Nanobody design against the glycerol uptake operon antiterminator regulatory protein

Target, the glycerol uptake operon antiterminator regulatory protein from Bacillota: MATDFFPNHVTIPSVRDLRHFQIALQSDAPVILLSDVHIGNLKSLTQKCHEAKKKVIVHVDLIGGLNKDQMGIKLLKDLFQVDGLISPSAKIVNRAKNVGLIGIHRFFLLDSRSLENGLKGLEMSDLDAIEILPGPFAKQFVNQFRAVKNVPILAGGFIDSAEVVHELFAAGINGVTTSKRELWNIRDNKIR

Starting nanobody, numbered sequentially along the chain: QVQLVETGGGLVQPGGSLRLSCTASGFSVGKSTMNWVRQAPGKGLEWLSGILGIGNLIYYADSVKGRFTISRDNAKNTLYLQMNSLQPDDTAVYFCAKFEVTYDDDEDQQTMTVYWGQGTQVTVSS

Backbone model:
């Protein structure tokens, strides 16, 4: 299931401005990340993604009008029909997994204290993938995160060039999330 | 109380240099993830560079790589941005930012907060 979302190296459009939604639908990416949506538009946006053969992941904390309790997460699955969510909360990731959503655990990698304490949260999480933020720093910590959970690793935030994306892929990062439209069609290069 | 104060902005000719300073109080710059961010007129925020609070890992945006250098002086609790080869499209308000993560054991959750300075204006024009 997680491998279906994250085949070889992938760039995931992070749509934070609906003016860019159609561009994201036309991209080569198999997955779209929707940010800054609300209960009034989420079902329609999800349906359009599915018509374009795209899976939909949401930042659960950014959905206007949705409570993140067990019922709210169940509505994401059953009413809004999203495919997965991103959360920094092990409890929310676990709720997503319990209703059959892909659960991505967002990890803020900022200092030694936050790394040590955050790893406790990863141990409690029944996650399908880790997203590390800030993205450019993720490459130095891949082995440390895989020692805790052997799952796909994504990098997000502050990724602004194809060079950084390729460096992350070379370091073992499975995918990147980015709102920068110029990066939405980058894939792994098979020539090597 | 977390405070960040930027200084060192001003008017400079194209090709010139400036050094921005960010003096911090209420926390240790050397143990924190510190960033420089700018906002050009009519545009959104652009994250330029950061030093991670673990190790001395440094990042630069492509737009400034090779021209700008981030550094810090932990004894003075000050973050610096040396800006060389400035061009008119570097004109912006430049902010110092601290990223802080806390962990809630009861909710098994990280929370990120960003603390901003007031900003300092850099203007590059003939």
């Amino acid at each position: 299931m997680a491998t279906d979302f994250f085949p070889n190296h992938v760039t995931i459009p992070s749509v934070r401005d609906l003016r860019h939604f159609q561009i994201a639908l036309q991209s080569d990416a198999p997955v779209i990340l929707l940010s800054d949506v609300h209960i009034g538009n989420l079902k329609s946006l999800t349906q359009k993604c599915h018509e374009a053969k795209k899976k939909v992941i949401v930042h659960v904390d950014l959905i206007g009008g949705l409570n993140k309790d067990q019922m709210g997460i169940k509505l994401l699955k059953d009413l809004f029909q999203v495919d997965g969510l991103i959360s920094p909360s092990a409890k929310i990731v676990n709720r997503a997994k319990n209703v059959g959503l892909i659960g991505i655990h967002r990890f803020f990698l900022l200092d030694s204290r936050s790394l040590e304490n955050g790893l406790k949260g990863l141990e409690m999480s029944d996650l399908d993938a880790i997203e590390i933020l800030p993205g450019p720093f993720a490459k130095q910590f891949v082995n440390q995160f895989r020692a805790v959970k052997n799952v796909p690793i994504l990098a997000g935030g502050f990724i602004d060039s194809a060079e950084v994306v390729h460096e992350l892929f070379a370091a073992g990062i499975n995918g990147v999330t980015t709102s920068k439209r110029e990066l939405w069609n980058i894939r792994d290069n098979k020539i090597r | 109380q977390v405070q960040l104060v930027e200084t060192g902005g001003g008017l400079v000719q194209p090709g010139g240099s400036l050094r921005l300073s960010c003096t911090a109080s209420g926390f240790s710059v050397g143990k924190s993830t510190m960033n420089w961010v700018r906002q050009a007129p009519g545009k959104g925020l652009e994250w330029l560079s950061g030093i991670l609070g673990i190790g001395n890992l440094i990042y630069y945006a492509d737009s400034v790589k090779g021209r700008f250098t981030i550094s810090r002086d932990n004894a003075k609790n000050t973050l610096y941005l040396q800006m060389n080869s400035l061009q008119p499209d570097d004109t912006a308000v430049y902010f110092c930012a601290k990223f802080e993560v806390t962990y809630d054991d009861d909710e098994d959750q990280q929370t990120m907060t960003v603390y901003w300075g007031q900003g300092t204006q850099v203007t590059v024009s003939s």

Every structure and outcome here was computed, not measured.

1. The nanobody mutations were K to P at position 31, I to F at 54 and Q to L at 110. K31 had grazed target D111; I54 had touched target D111, S112, L115 and F141; Q110 had hydrogen-bonded to the target backbone at F108 and S114. On this prediction, binding became much weaker. The binder shifted, leaving F54 only target D111 and its own L110 only target P88. Lost packing and hydrogen bonds probably both mattered.

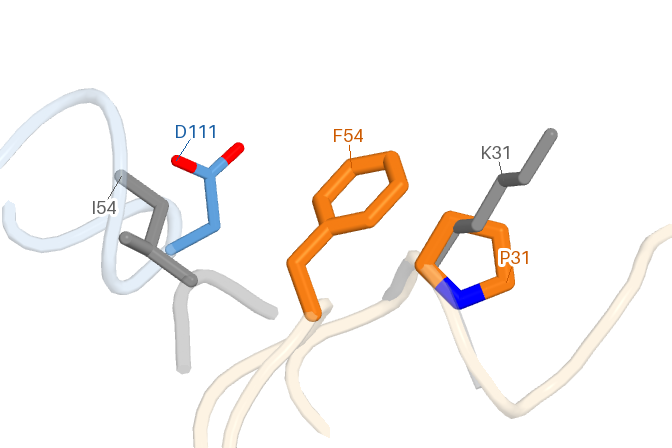
I to F at 54 and K to P at 31 near target D111, poses overlaid, with old side chains gray, new ones orange and target residues blue. Here and below, any dashes link polar atoms that lie close in one sampled model; a bond that most other predictions lack is treated as absent in the text.

2. This round made I to Y at position 58, D to W at 108 and Q to W at 110. I58 had brushed target F137, while D108 and Q110 had bonded to the target backbone, D108 at A90. Predicted binding went sharply downward. In a shifted pose, the tryptophans met target K68 and P88, perhaps too bulky for the original fit.

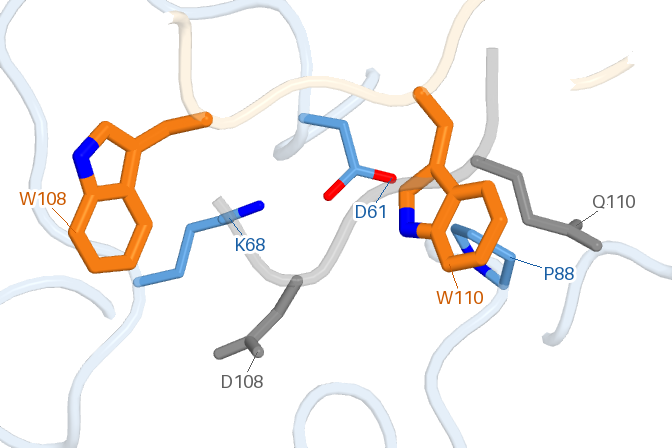
Q to W at 110 and D to W at 108 near target D61, K68 and P88, poses overlaid.

3. Next came G to I at position 50, I to Y at 54 and Y to N at 103. G50 had lacked steady contact, I54 had reached target L115 and F141, and Y103 had lain against target N117, G118 and G121. For modelled binding, the combination was detrimental. The binder moved: I50 reached target F137, Y54 met target D111 and R113, and N103 lost contact. One added contact apparently could not replace two well-seated side chains.

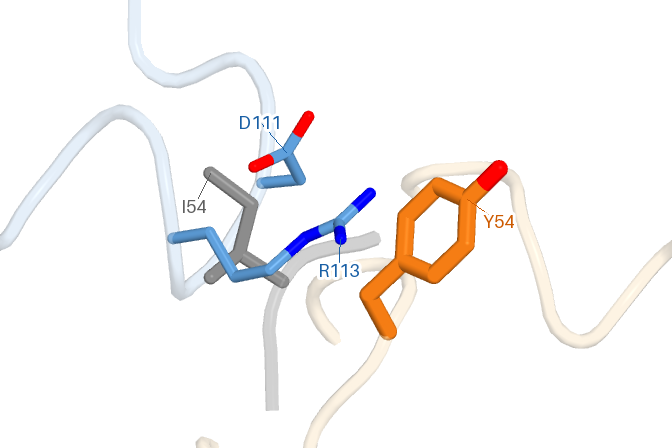
I to Y at 54 near target D111 and R113, poses overlaid.

4. The mutations were K to S at position 31, Q to S at 109 and V to I at 114. K31 had grazed target D111, Q109 had touched target P88 and S89, and V114 had no steady partner. The predicted effect on binding was favorable, and all three were carried forward. S109 kept target S89, while a hydrogen bond and a salt bridge disappeared elsewhere. The contacts did not explain the gain.

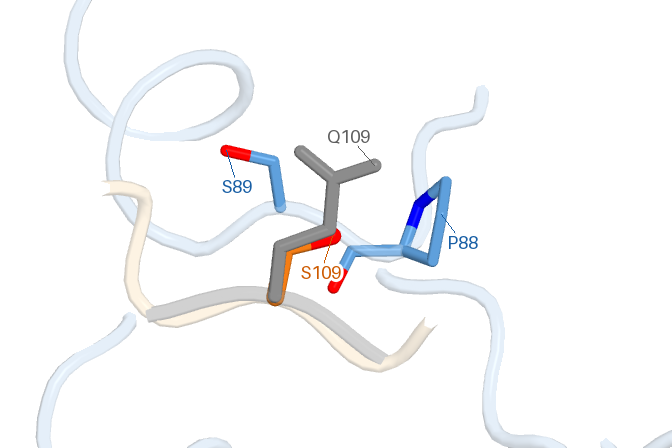
Q to S at 109 beside target P88 and S89.

5. The best design so far received L to G at position 57, D to E at 106 and M to Q at 112. L57 had touched target F137 and Q140, D106's backbone had bonded to target K91, and M112 had covered target F108 and L110. Modelling suggested a large loss of affinity. No reliable pose emerged; a polar glutamine facing hydrophobic residues may have contributed.

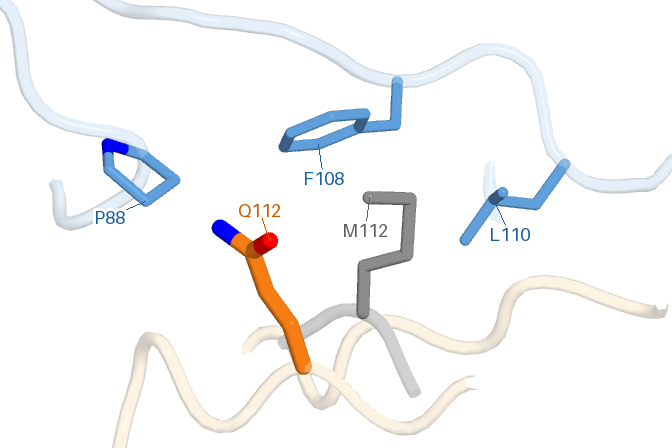
M to Q at 112 with target P88, F108 and L110.

6. This round paired L to Y at position 52 with V to M at 101. L52 had touched target L110 and F137, and V101 target F108, L110 and S114. Introducing them gave much looser predicted binding. Y52 added target P134 and M101 lost target S114, modest changes that left the drop unexplained.

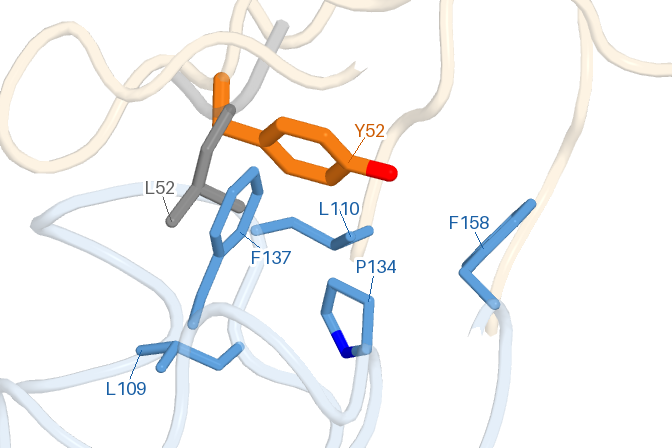
L to Y at 52 among target L110, P134 and F137.

7. Next were S to R at position 109 and Q to F at 110. S109 had rested on target S89, and Q110 had bonded to target F108 and S114. On this prediction, the pair greatly weakened binding. The pose shifted, with R109 bonding to the backbone of target D61. F110 touched target P88 and F108, but its ring could not replace glutamine's hydrogen bonds, a likely cost.

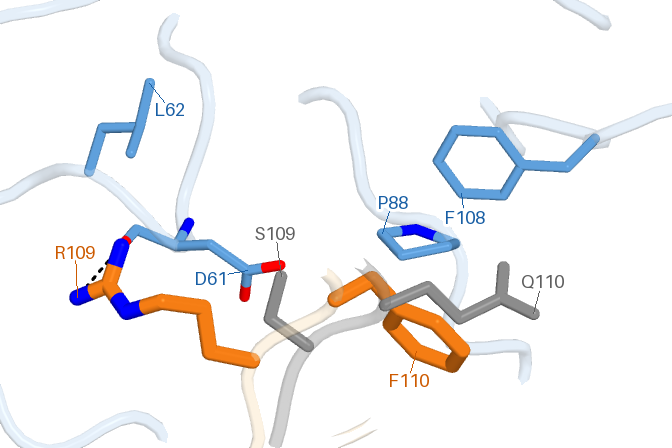
Q to F at 110 and S to R at 109 near target D61, P88 and F108, poses overlaid.

8. The mutations were S to A at position 31, Y to W at 59 and E to Q at 107. S31 had grazed target D111, Y59 had touched target F137 and F158, and E107's backbone had bonded to target S89. The direction of computed binding was downward. W59 added target P136 and a bond to target F158's backbone, while A31 and Q107 kept their contacts, so no cause was evident.

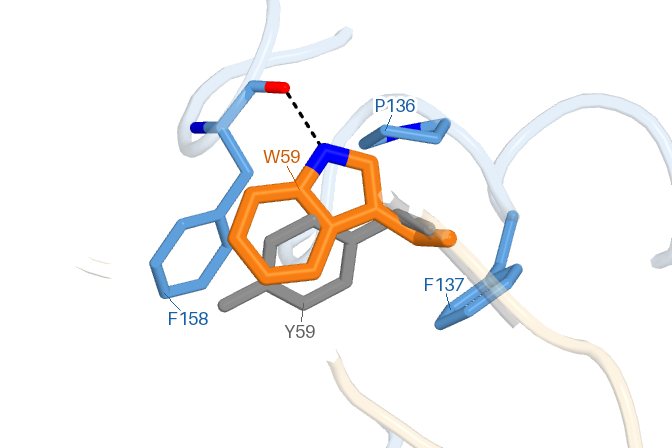
Y to W at 59 against target P136, F137 and F158.

9. This round made Y to G at position 59, Y to Q at 103 and Q to V at 110. Their respective target partners had included F137 and F158, N117 and G121, and F108 and S114. As far as predicted binding went, the set was detrimental. In a shifted pose, G59 only skimmed target F137, Q103 lost contact and V110 met target P88 and S89. Removing two rings probably sacrificed useful packing.

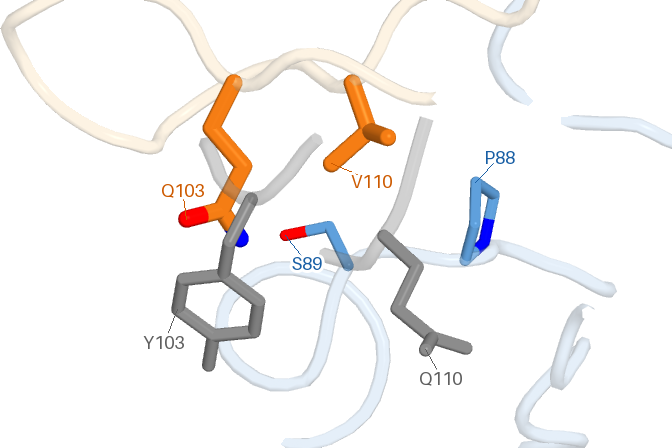
Q to V at 110 and Y to Q at 103 with target P88 and S89, poses overlaid.

10. Next came S to N at position 31, L to V at 52 and S to I at 109. S31 had brushed target D111, L52 had touched target L110 and F137, and S109 target S89. The computed effect on binding was strongly unfavorable. Without a dependable pose, the cause stayed unclear.

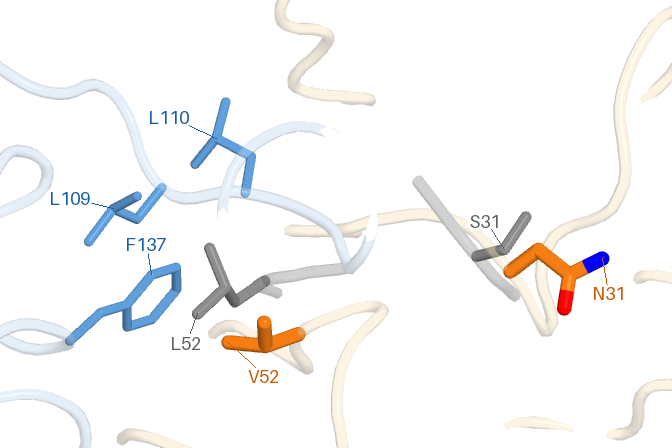
L to V at 52 and S to N at 31 with target L109, L110 and F137.

11. The mutations were G to T at position 53, Y to E at 103 and D to G at 108. G53 and D108 had made backbone-to-backbone bonds with target L110 and A90, respectively; Y103 had touched target N117 and G121. Modelling suggested that the binder lost much of its affinity. T53 still bonded to target L110, but E103 kept only target N117 and G108 lost its bond. Bonds to target K91 and S114 also vanished, suggesting a loosened CDR3 loop.

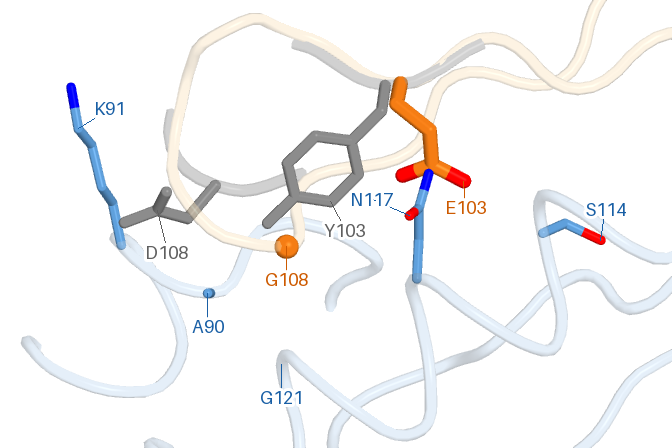
D to G at 108 and Y to E at 103 near target A90, K91, N117 and G121.

12. This round made L to M at position 57, F to Q at 99 and E to R at 107. L57 had touched target F137 and Q140, F99 target L110 and F158, and E107's backbone target S89. What followed was far looser predicted binding. No trustworthy pose remained, possibly because a polar amide replaced a ring lying against two hydrophobic residues.

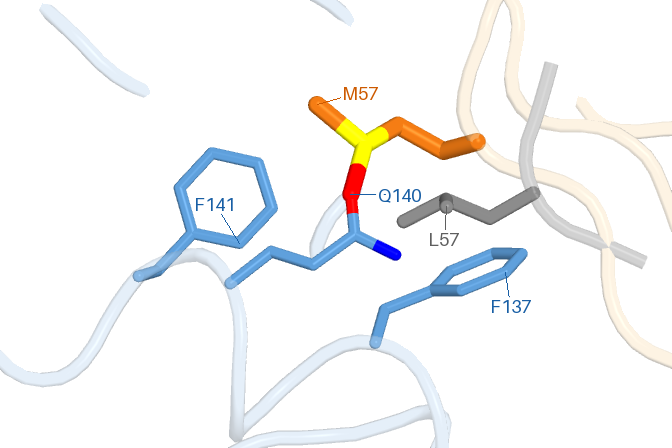
L to M at 57 with target F137, Q140 and F141.

13. Next were G to R at position 50, G to T at 53 and S to Y at 109. G50 had no steady partner, G53 had bonded to target L110, and S109 had touched target S89. On this prediction, binding was much weaker. The binder docked differently, with R50 on target L110, Y109 on target L62 and T53 out of contact. Added bulk may have disfavored the earlier pose.

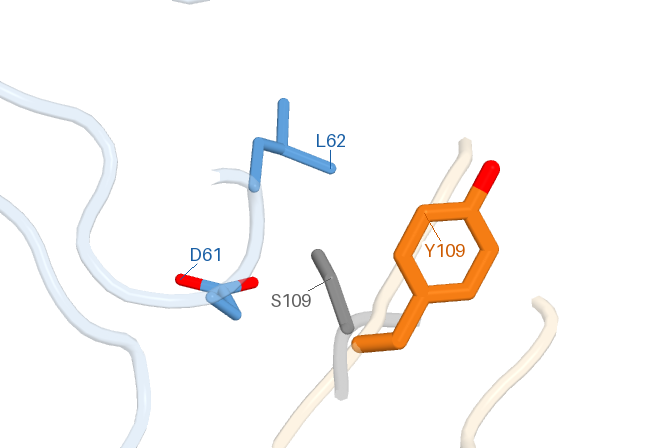
S to Y at 109 near target D61 and L62, poses overlaid.

14. The mutations were L to N at position 52, L to G at 57 and D to S at 106. Both leucines had touched target F137, and D106's backbone had bonded to target K91. Predicted binding moved upward, and all three were kept. S106 retained that bond, while N52 and G57 had no steady contact. The binder shifted, bringing its T33, L45 and E46 onto target F137, F158 and D160, respectively, which perhaps outweighed the losses. Glycine 57 had also appeared in round 5, a warning against judging one mutation by its group.

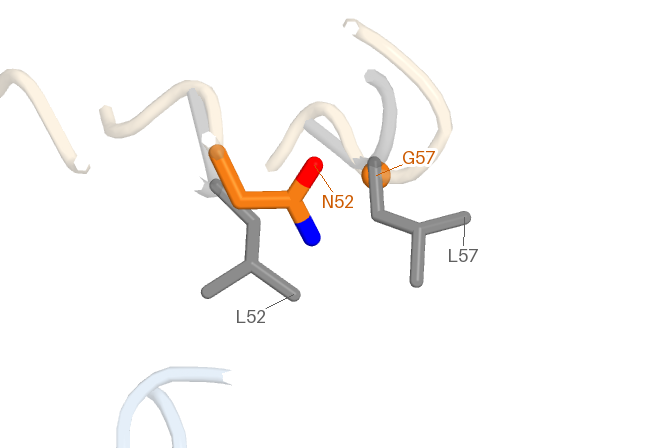
L to N at 52 and L to G at 57, poses overlaid, with no target residue near enough to draw.

15. This round paired G to L at position 53 with G to D at 55, neither previously in steady contact. For modelled binding, the pair was beneficial, and it was carried forward. L53 only brushed target L110 and D111, and D55 target F141. However, binder T33 and N52 gained bonds to the target backbone at L110 and L109, respectively, suggesting an indirect benefit from reseating the CDR2 loop.

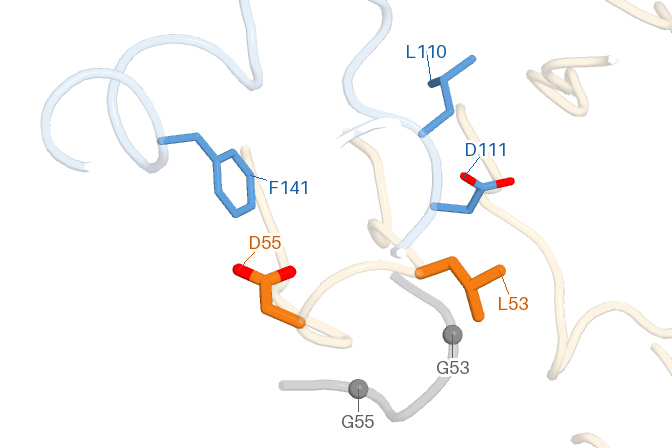
G to L at 53 and G to D at 55 near target L110, D111 and F141.

16. Next came T to Y at position 33 and V to Y at 101. T33 had bonded to target L110 and touched target F137; V101 had rested on target F108 and L110. The expected effect on binding was strongly unfavorable. No credible pose was found, perhaps because these sites lacked room for large rings.

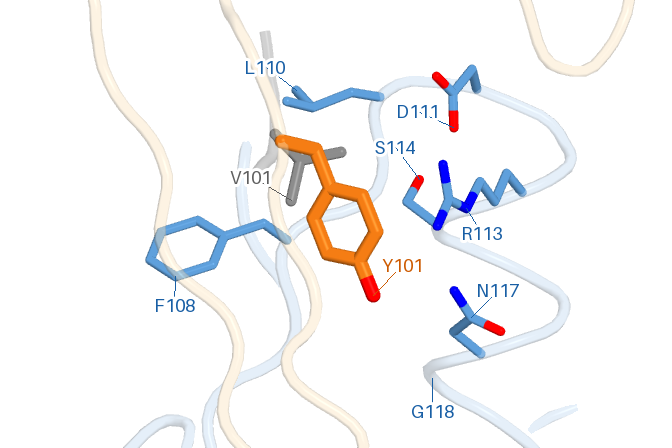
V to Y at 101 with target F108, L110 and S114.

17. The mutations were D to L at position 55, Y to N at 59 and E to T at 107. D55 had grazed target F141, Y59 had touched target F137 and Q140, and E107's backbone target S89. Modelling suggested that the binder lost affinity. L55 lacked steady contact, N59 bonded to target Q140, and T107 kept target S89. Binder T33 lost its bond and N52 switched from target L109 to L110, a possibly costly rearrangement.

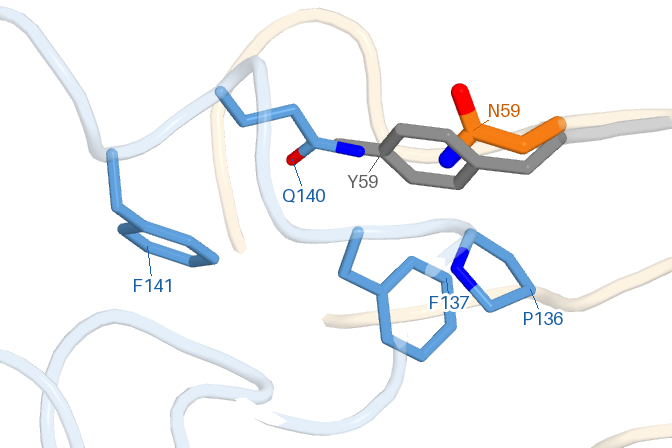
Y to N at 59 near target F137 and Q140.

The best design overall combined rounds 4, 14 and 15 and was predicted, with a confident interface, to bind far better than the start: QVQLVETGGGLVQPGGSLRLSCTASGFSVGSSTMNWVRQAPGKGLEWLSGINLIDNGIYYADSVKGRFTISRDNAKNTLYLQMNSLQPDDTAVYFCAKFEVTYDDSEDSQTMTIYWGQGTQVTVSS

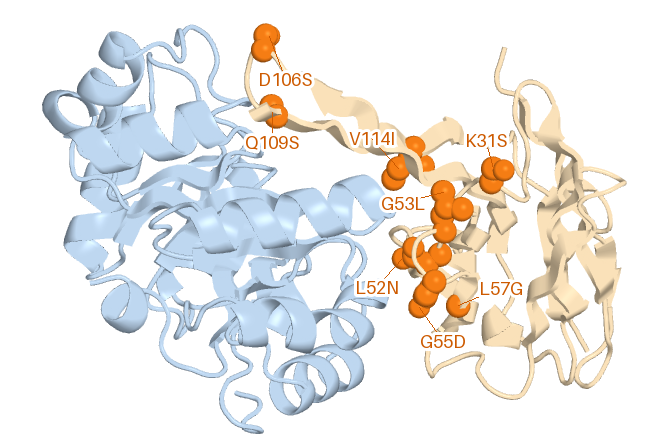
The final complex, target pale blue and binder pale orange, with side chains that differ from the start as orange spheres.

The predictions favored hydrophobic cover for target F108, L110, F137, F141 and F158. The binder supplied it through aromatic W47, Y59 and F99 and aliphatic V37, I54, V101, M112 and I114. Small polar T33 and N52 bonded to the target backbone, while the backbone of binder residues 106 to 108 held target S89 to K91. Binder Y103 lay against target R113 and S114, and acidic D105 paired with target R113.

Because mutations always came in groups, no single effect was isolated. Still, the predictions favored keeping tyrosine at binder positions 59 and 103, a small serine at 109 and glutamine at 110. They disfavored designs with aromatic rings at 33, 54 or 101, or with glutamine replacing the hydrophobic residue at 99 or 112.